Client: The target is YybR, a putative bacterial HTH-type transcriptional regulator.

Target sequence: MKKAELSTHDDIEITFDRGDVFSDKCPSREILRHVTGRWGMLVFVALQDGEAKRFSELRRTIKGVSEKMLAQTLQQLEGDGFVKRIVYPVVPPHVEYQLTPLGIEFGQRVMNLIGWLEDNLLDILDQRQTSA

Starting binder: PRIGGFSEDELLDHFEYLPEVHGATDEDGLSFEEFLAAVARALARNPGVRSPEAFSRLVTAAFLDLLRAKRAARQ

Consultant: All structures and binding effects here come from computation, not measurement.

Client: What do H14I and E16F do to the binder?

Consultant: Predicted affinity falls. In the binder's first helix, His14 rests against the target's Pro92 and Pro93, while Glu16 touches target Phe55 and makes a backbone hydrogen bond to Arg85. The candidate has no reliable pose, so neither change can be singled out.

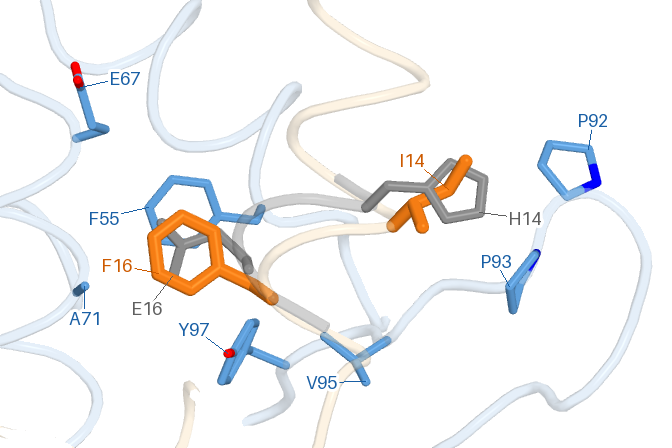
E16F and H14I near target Phe55, Pro92 and Pro93, with old side chains gray, new ones orange and target residues blue. Throughout, dashed lines are the polar contacts of just the one model drawn; a bond that most other predictions lack is treated as absent in the text.

Client: And L12A with E33D?

Consultant: This scores below the parent sequence, with its placement uncertain. Binder Leu12 nestles among the target's Phe55, Ser56, Arg59 and Glu67, a space alanine probably underfills. Aspartate at 33 also retains the negative charge that lay near target Glu67.

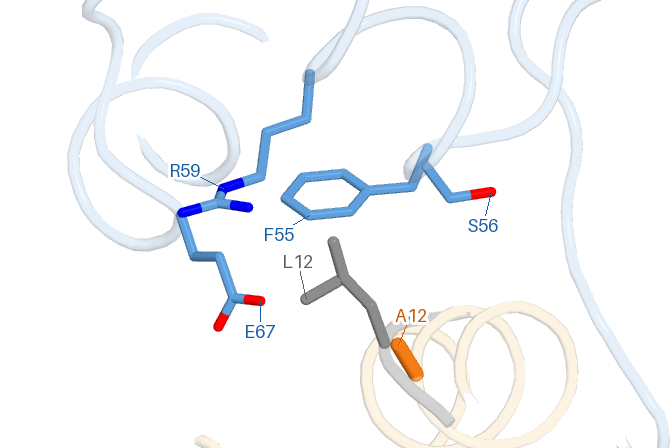
L12A with target Phe55, Ser56, Arg59 and Glu67.

Client: How about F6V and E53I?

Consultant: The candidate is less likely to bind, by the model. Binder Phe6, in a loop, meets target Pro92, and Glu53, in the third helix, meets target Val91. Valine offers proline less surface than a ring does, but no dependable pose confirms that explanation.

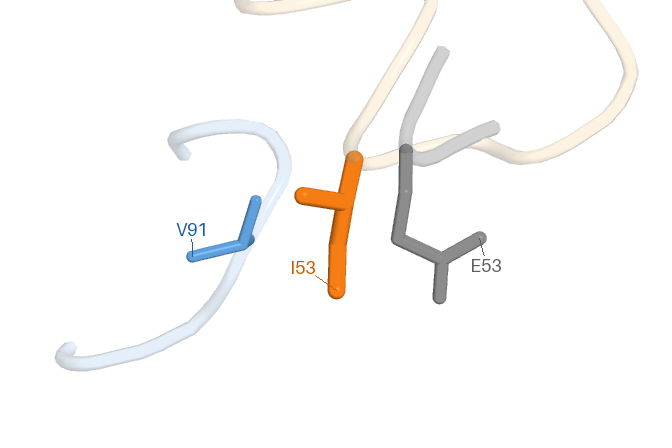
E53I beside target Val91.

Client: What about F32S and E33Q, in the second helix?

Consultant: Predicted affinity decreases, and the docking is unresolved. Glutamine removes a like charge near target Glu67, but serine gives up the ring that leaned on that residue, which may outweigh any relief.

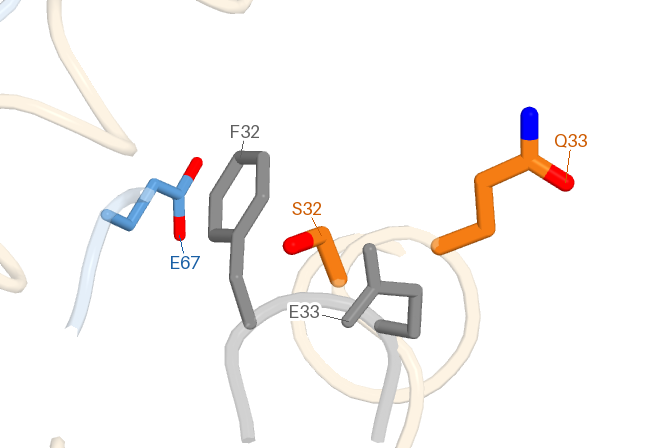
F32S and E33Q near target Glu67.

Client: What happens with H14Y and E20T?

Consultant: Predicted affinity rises sharply, and this becomes the parent sequence. Binder Tyr14 keeps histidine's contacts with target Pro92 and Pro93, and its larger ring plausibly covers them better. Thr20 trades glutamate's salt bridge to target Arg85 for a hydrogen bond. Either change could be responsible.

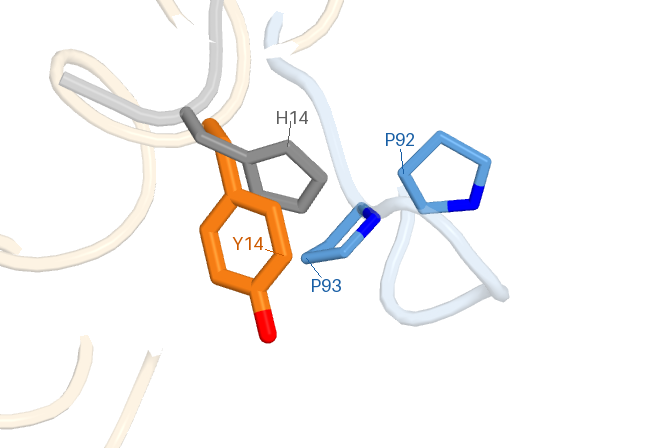
H14Y with target Pro92 and Pro93.

Client: And D13Q with T20Y?

Consultant: They are predicted to be severely damaging. Binder Asp13 forms a salt bridge with target Arg54 and hydrogen bonds with Ser56, including its backbone. Glutamine is longer and uncharged, while tyrosine is much bulkier than the threonine bonded to target Arg85. Without a credible pose, both remain suspects.

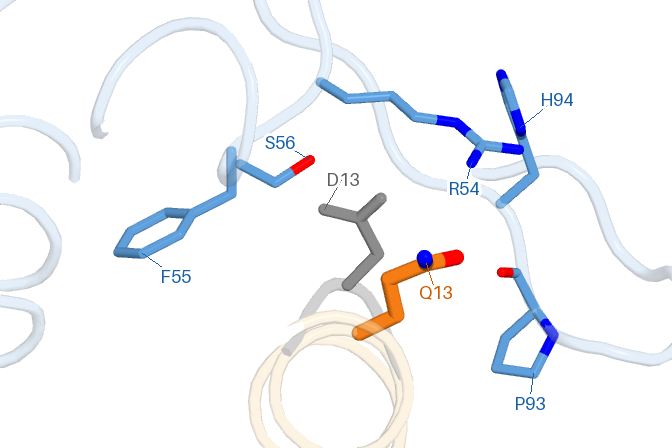
D13Q among target Arg54, Ser56 and His94.

Client: What of D13R and Y14F?

Consultant: That pair scores far below the parent sequence, and the model cannot place it reliably. Arginine would bring positive charge toward target Arg54, where aspartate complemented it. I suspect that more than the loss of binder Tyr14's hydroxyl, though the two are not separated.

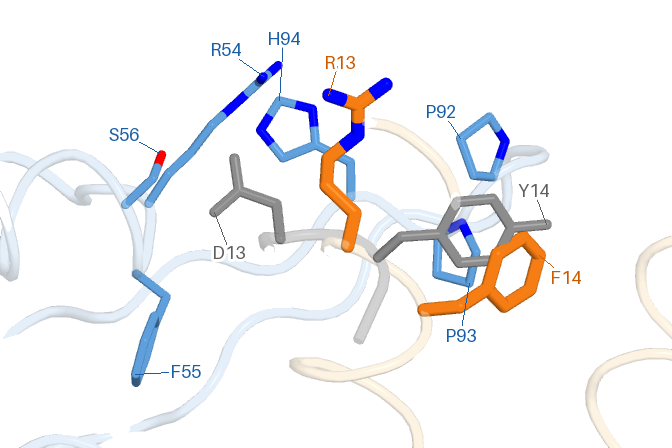
D13R and Y14F near target Arg54, Ser56, Pro92 and Pro93.

Client: How do F15M and Y17H fare?

Consultant: Predicted affinity drops steeply, leaving no trustworthy pose. Binder Phe15 lies against target Glu67, and Tyr17 spreads over the target's Val87, Pro89, Pro93, His94 and Val95. A smaller, more polar histidine probably suits that largely nonpolar patch poorly.

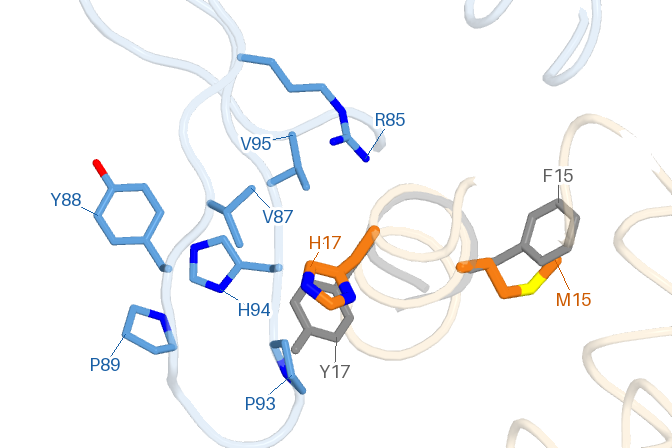
Y17H and F15M, with target Val87, Pro89, Pro93, His94 and Val95.

Client: And Y14H together with T20I?

Consultant: The candidate is less likely to bind, by the model. Binder His14 still meets both target prolines and adds a hydrogen bond to the Pro93 backbone, but Ile20 cannot replace threonine's bond to target Arg85. Some contacts appear elsewhere, while binder Leu12 loses target Glu67 and Tyr17 loses target Pro89. New hydrogen bonds alone do not ensure a better prediction.

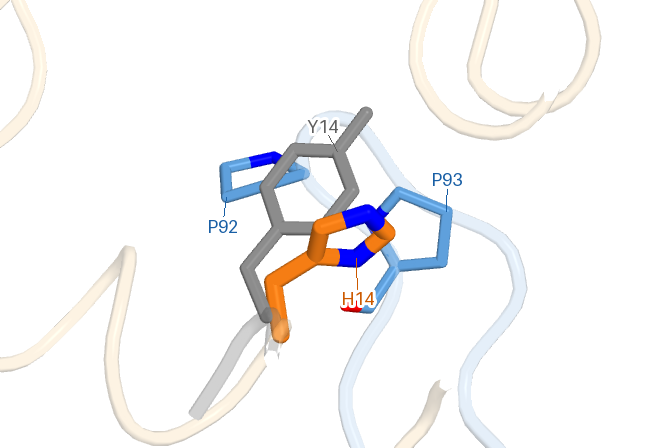
Y14H against target Pro92 and Pro93.

Client: What comes of L12V and F32Y?

Consultant: Predicted affinity decreases. Binder Val12 holds on to target Phe55, Ser56 and Arg59 but misses Glu67, which Tyr32 touches as phenylalanine did. Binder Tyr14 also slips off target Pro92. Valine's shorter reach may be the cost.

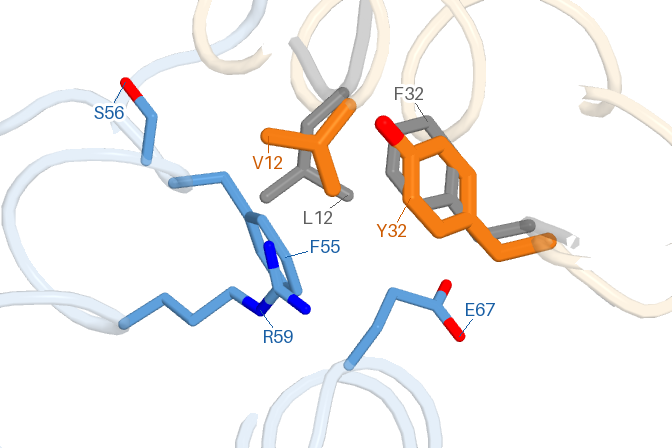
L12V and F32Y with target Phe55, Ser56, Arg59 and Glu67.

Client: What about F15M with F32M?

Consultant: This scores far below the parent sequence. Both binder phenylalanines rest on target Glu67, whereas Met15 finds no lasting contact and Met32 only grazes it. Rigid rings may support this edge of the interface better than flexible chains.

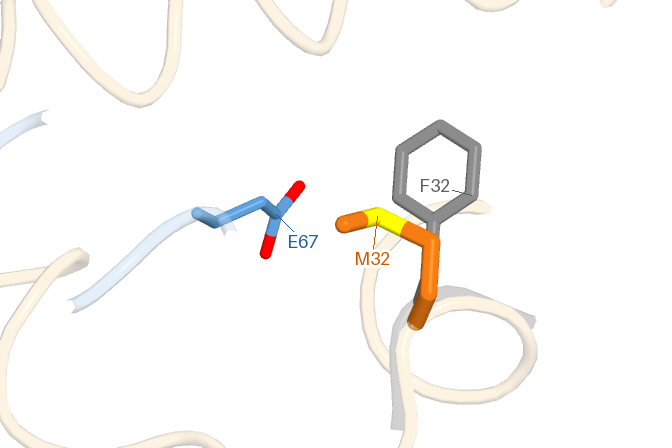
F32M near target Glu67, with the old binder laid onto the new pose.

Client: And L12R with F32Y?

Consultant: The model finds these highly damaging and settles on no clear pose. Arginine puts a long, charged chain into binder Leu12's niche beside target Arg59. Tyr32 also appeared in the milder loss with Val12, so arginine is the likelier cause of the extra damage.

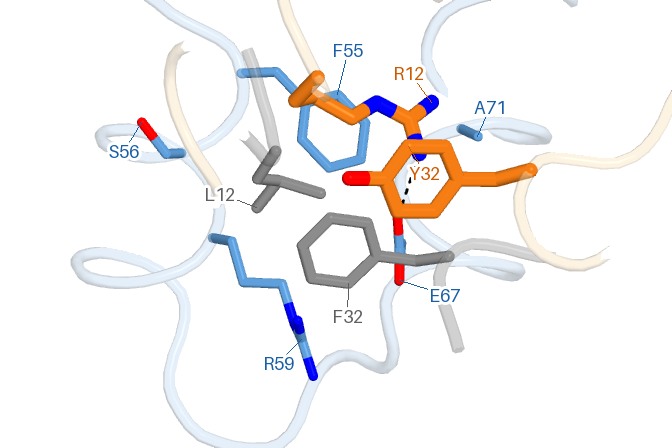
L12R and F32Y near target Phe55, Arg59 and Glu67.

Client: What do P19K and T60D bring?

Consultant: Predicted affinity increases, and both enter the parent sequence. Neither original residue has a stable target contact, but Lys19 now forms a salt bridge with target Glu67, while Asp60 stays off the interface. Binder Glu16 gains contact with target Glu67 and loses its backbone bond to Arg85; Thr20 settles against Arg85, and Asp26 hydrogen bonds to target Gln72. The charge pairing, and perhaps removing a helix proline, could explain the gain, although lysine is not tested alone.

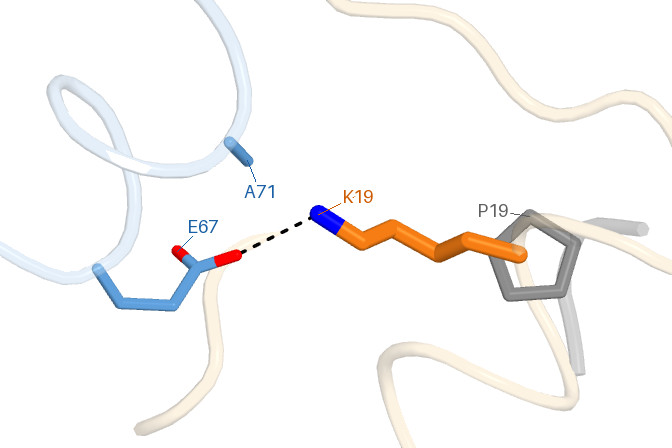
P19K beside target Glu67 and Ala71.

Client: How about E16K and F32P?

Consultant: The candidate is much less likely to bind, by the model, and its pose is undetermined. Binder Glu16 touches target Phe55 and the like-charged Glu67, so lysine looks reasonable. Phe32 by now only brushes Glu67, but proline could distort the binder's second helix, obscuring what the charge reversal does.

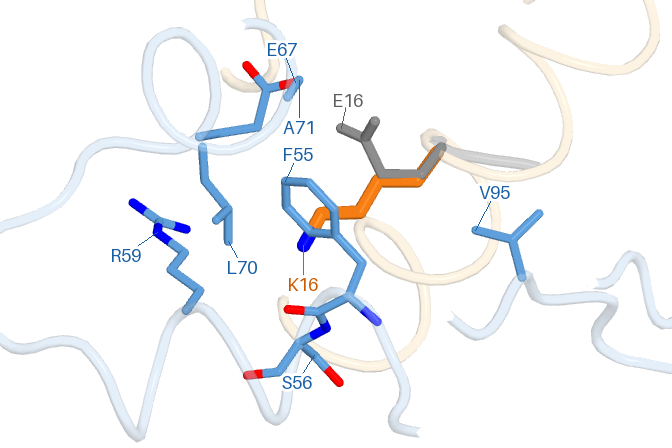
E16K near target Phe55 and Glu67, with the variant laid onto the earlier design's pose.

Client: And E16M with T20I?

Consultant: Predicted affinity falls. Binder Met16 keeps target Phe55 and sheds both the repulsion and the contact with Glu67. Ile20 touches target Arg85 and Val95 but lacks threonine's hydrogen bond. The added nonpolar contact apparently fails to repay those losses.

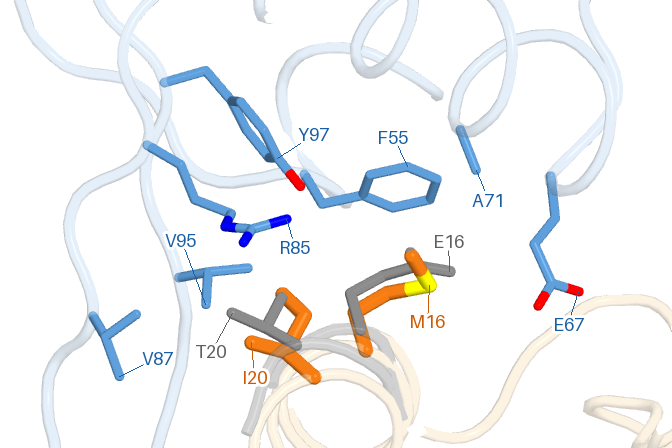
E16M and T20I with target Phe55, Glu67, Arg85 and Val95.

Client: What about L12F and E16V?

Consultant: They score far below the parent sequence. Binder Phe12 keeps leucine's partners, while Val16 retains only target Phe55. Elsewhere, binder Asp13 loses target His94, Phe15 loses Glu67, and Thr20 loses its hydrogen bond to Arg85. The bulkier ring or the helix-disfavoring valine may shift how the helix sits.

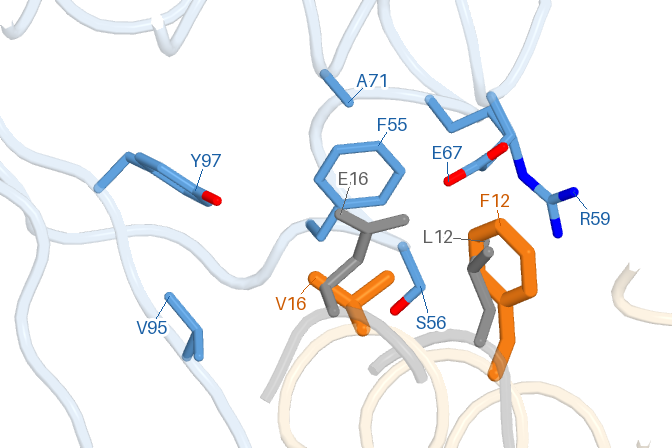
L12F and E16V among target Phe55, Ser56, Arg59 and Glu67.

Client: And S7T with L43K?

Consultant: These are predicted to be advantageous and join the parent sequence. Binder position 7 is in a loop and 43 in the second helix. Neither engages the target consistently before or after, so contacts do not explain the gain.

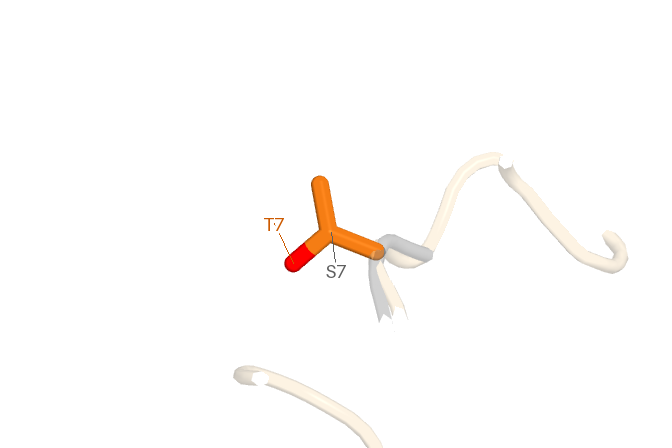
S7T, with no target residue close enough to draw.

Client: What follows from K19I and E53D?

Consultant: Predicted affinity decreases. Binder Ile19 forfeits the salt bridge to target Glu67, while Asp53 skims target Val91 just as glutamate did. That points to the lost charge pair and supports a role for Lys19.

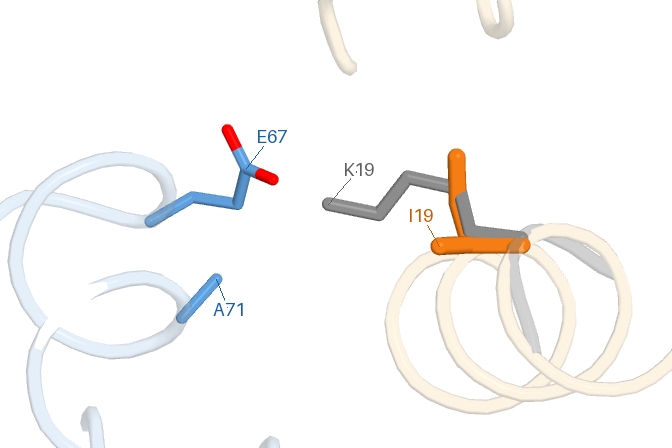
K19I near target Glu67 and Ala71.

Client: And Y17H with F32M?

Consultant: Predicted affinity falls a long way. Binder His17 gains a hydrogen bond to target Arg85 and keeps Pro93 and Val95, but lets go of Val87, Pro89 and His94. Met32 loses a marginal contact with target Glu67; binder Leu12 and Phe15 also leave Glu67, and Asp13 leaves target His94. Losing tyrosine's broad coverage seems the stronger explanation.

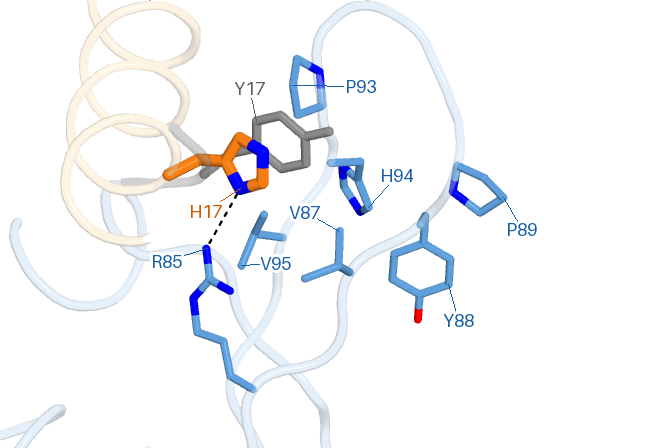
Y17H with target Arg85, Val87, Pro89, Pro93, His94 and Val95.

Client: Which design comes out best?

Consultant: The one carrying S7T, H14Y, P19K, E20T, L43K and T60D. It scores far above the start, and its predicted interface is confident.

Final binder: PRIGGFTEDELLDYFEYLKTVHGATDEDGLSFEEFLAAVARAKARNPGVRSPEAFSRLVDAAFLDLLRAKRAARQ

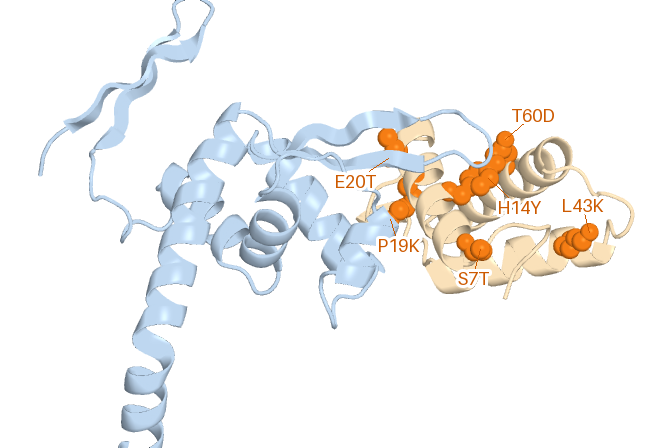
The final complex, with the target pale blue, the binder pale orange and side chains differing from the start as orange spheres.

Client: What does this target want from a binder?

Consultant: The predictions favor an interface carried by the binder's first helix. Its nonpolar side wants leucine at 12 beside target Phe55, tyrosine at 14 over Pro92 and Pro93, and tyrosine at 17 across the patch from Val87 to Val95. Binder Phe6 adds contact with target Pro92, and Phe15 with Glu67.

The favored polar partners are binder Asp9 for target Arg60, Asp13 for Arg54 and Ser56, Lys19 for Glu67, and Thr20 for Arg85. Binder Glu16 is best kept despite its like-charged neighbor, since no candidate replacing it improves.

Because changes come in pairs, individual lessons are inferences. They argue against resizing or charging binder Leu12, removing Asp13's negative charge, shrinking Tyr17, replacing Phe15 or Phe32, and exchanging the polar groups at 19 and 20 for hydrophobic bulk.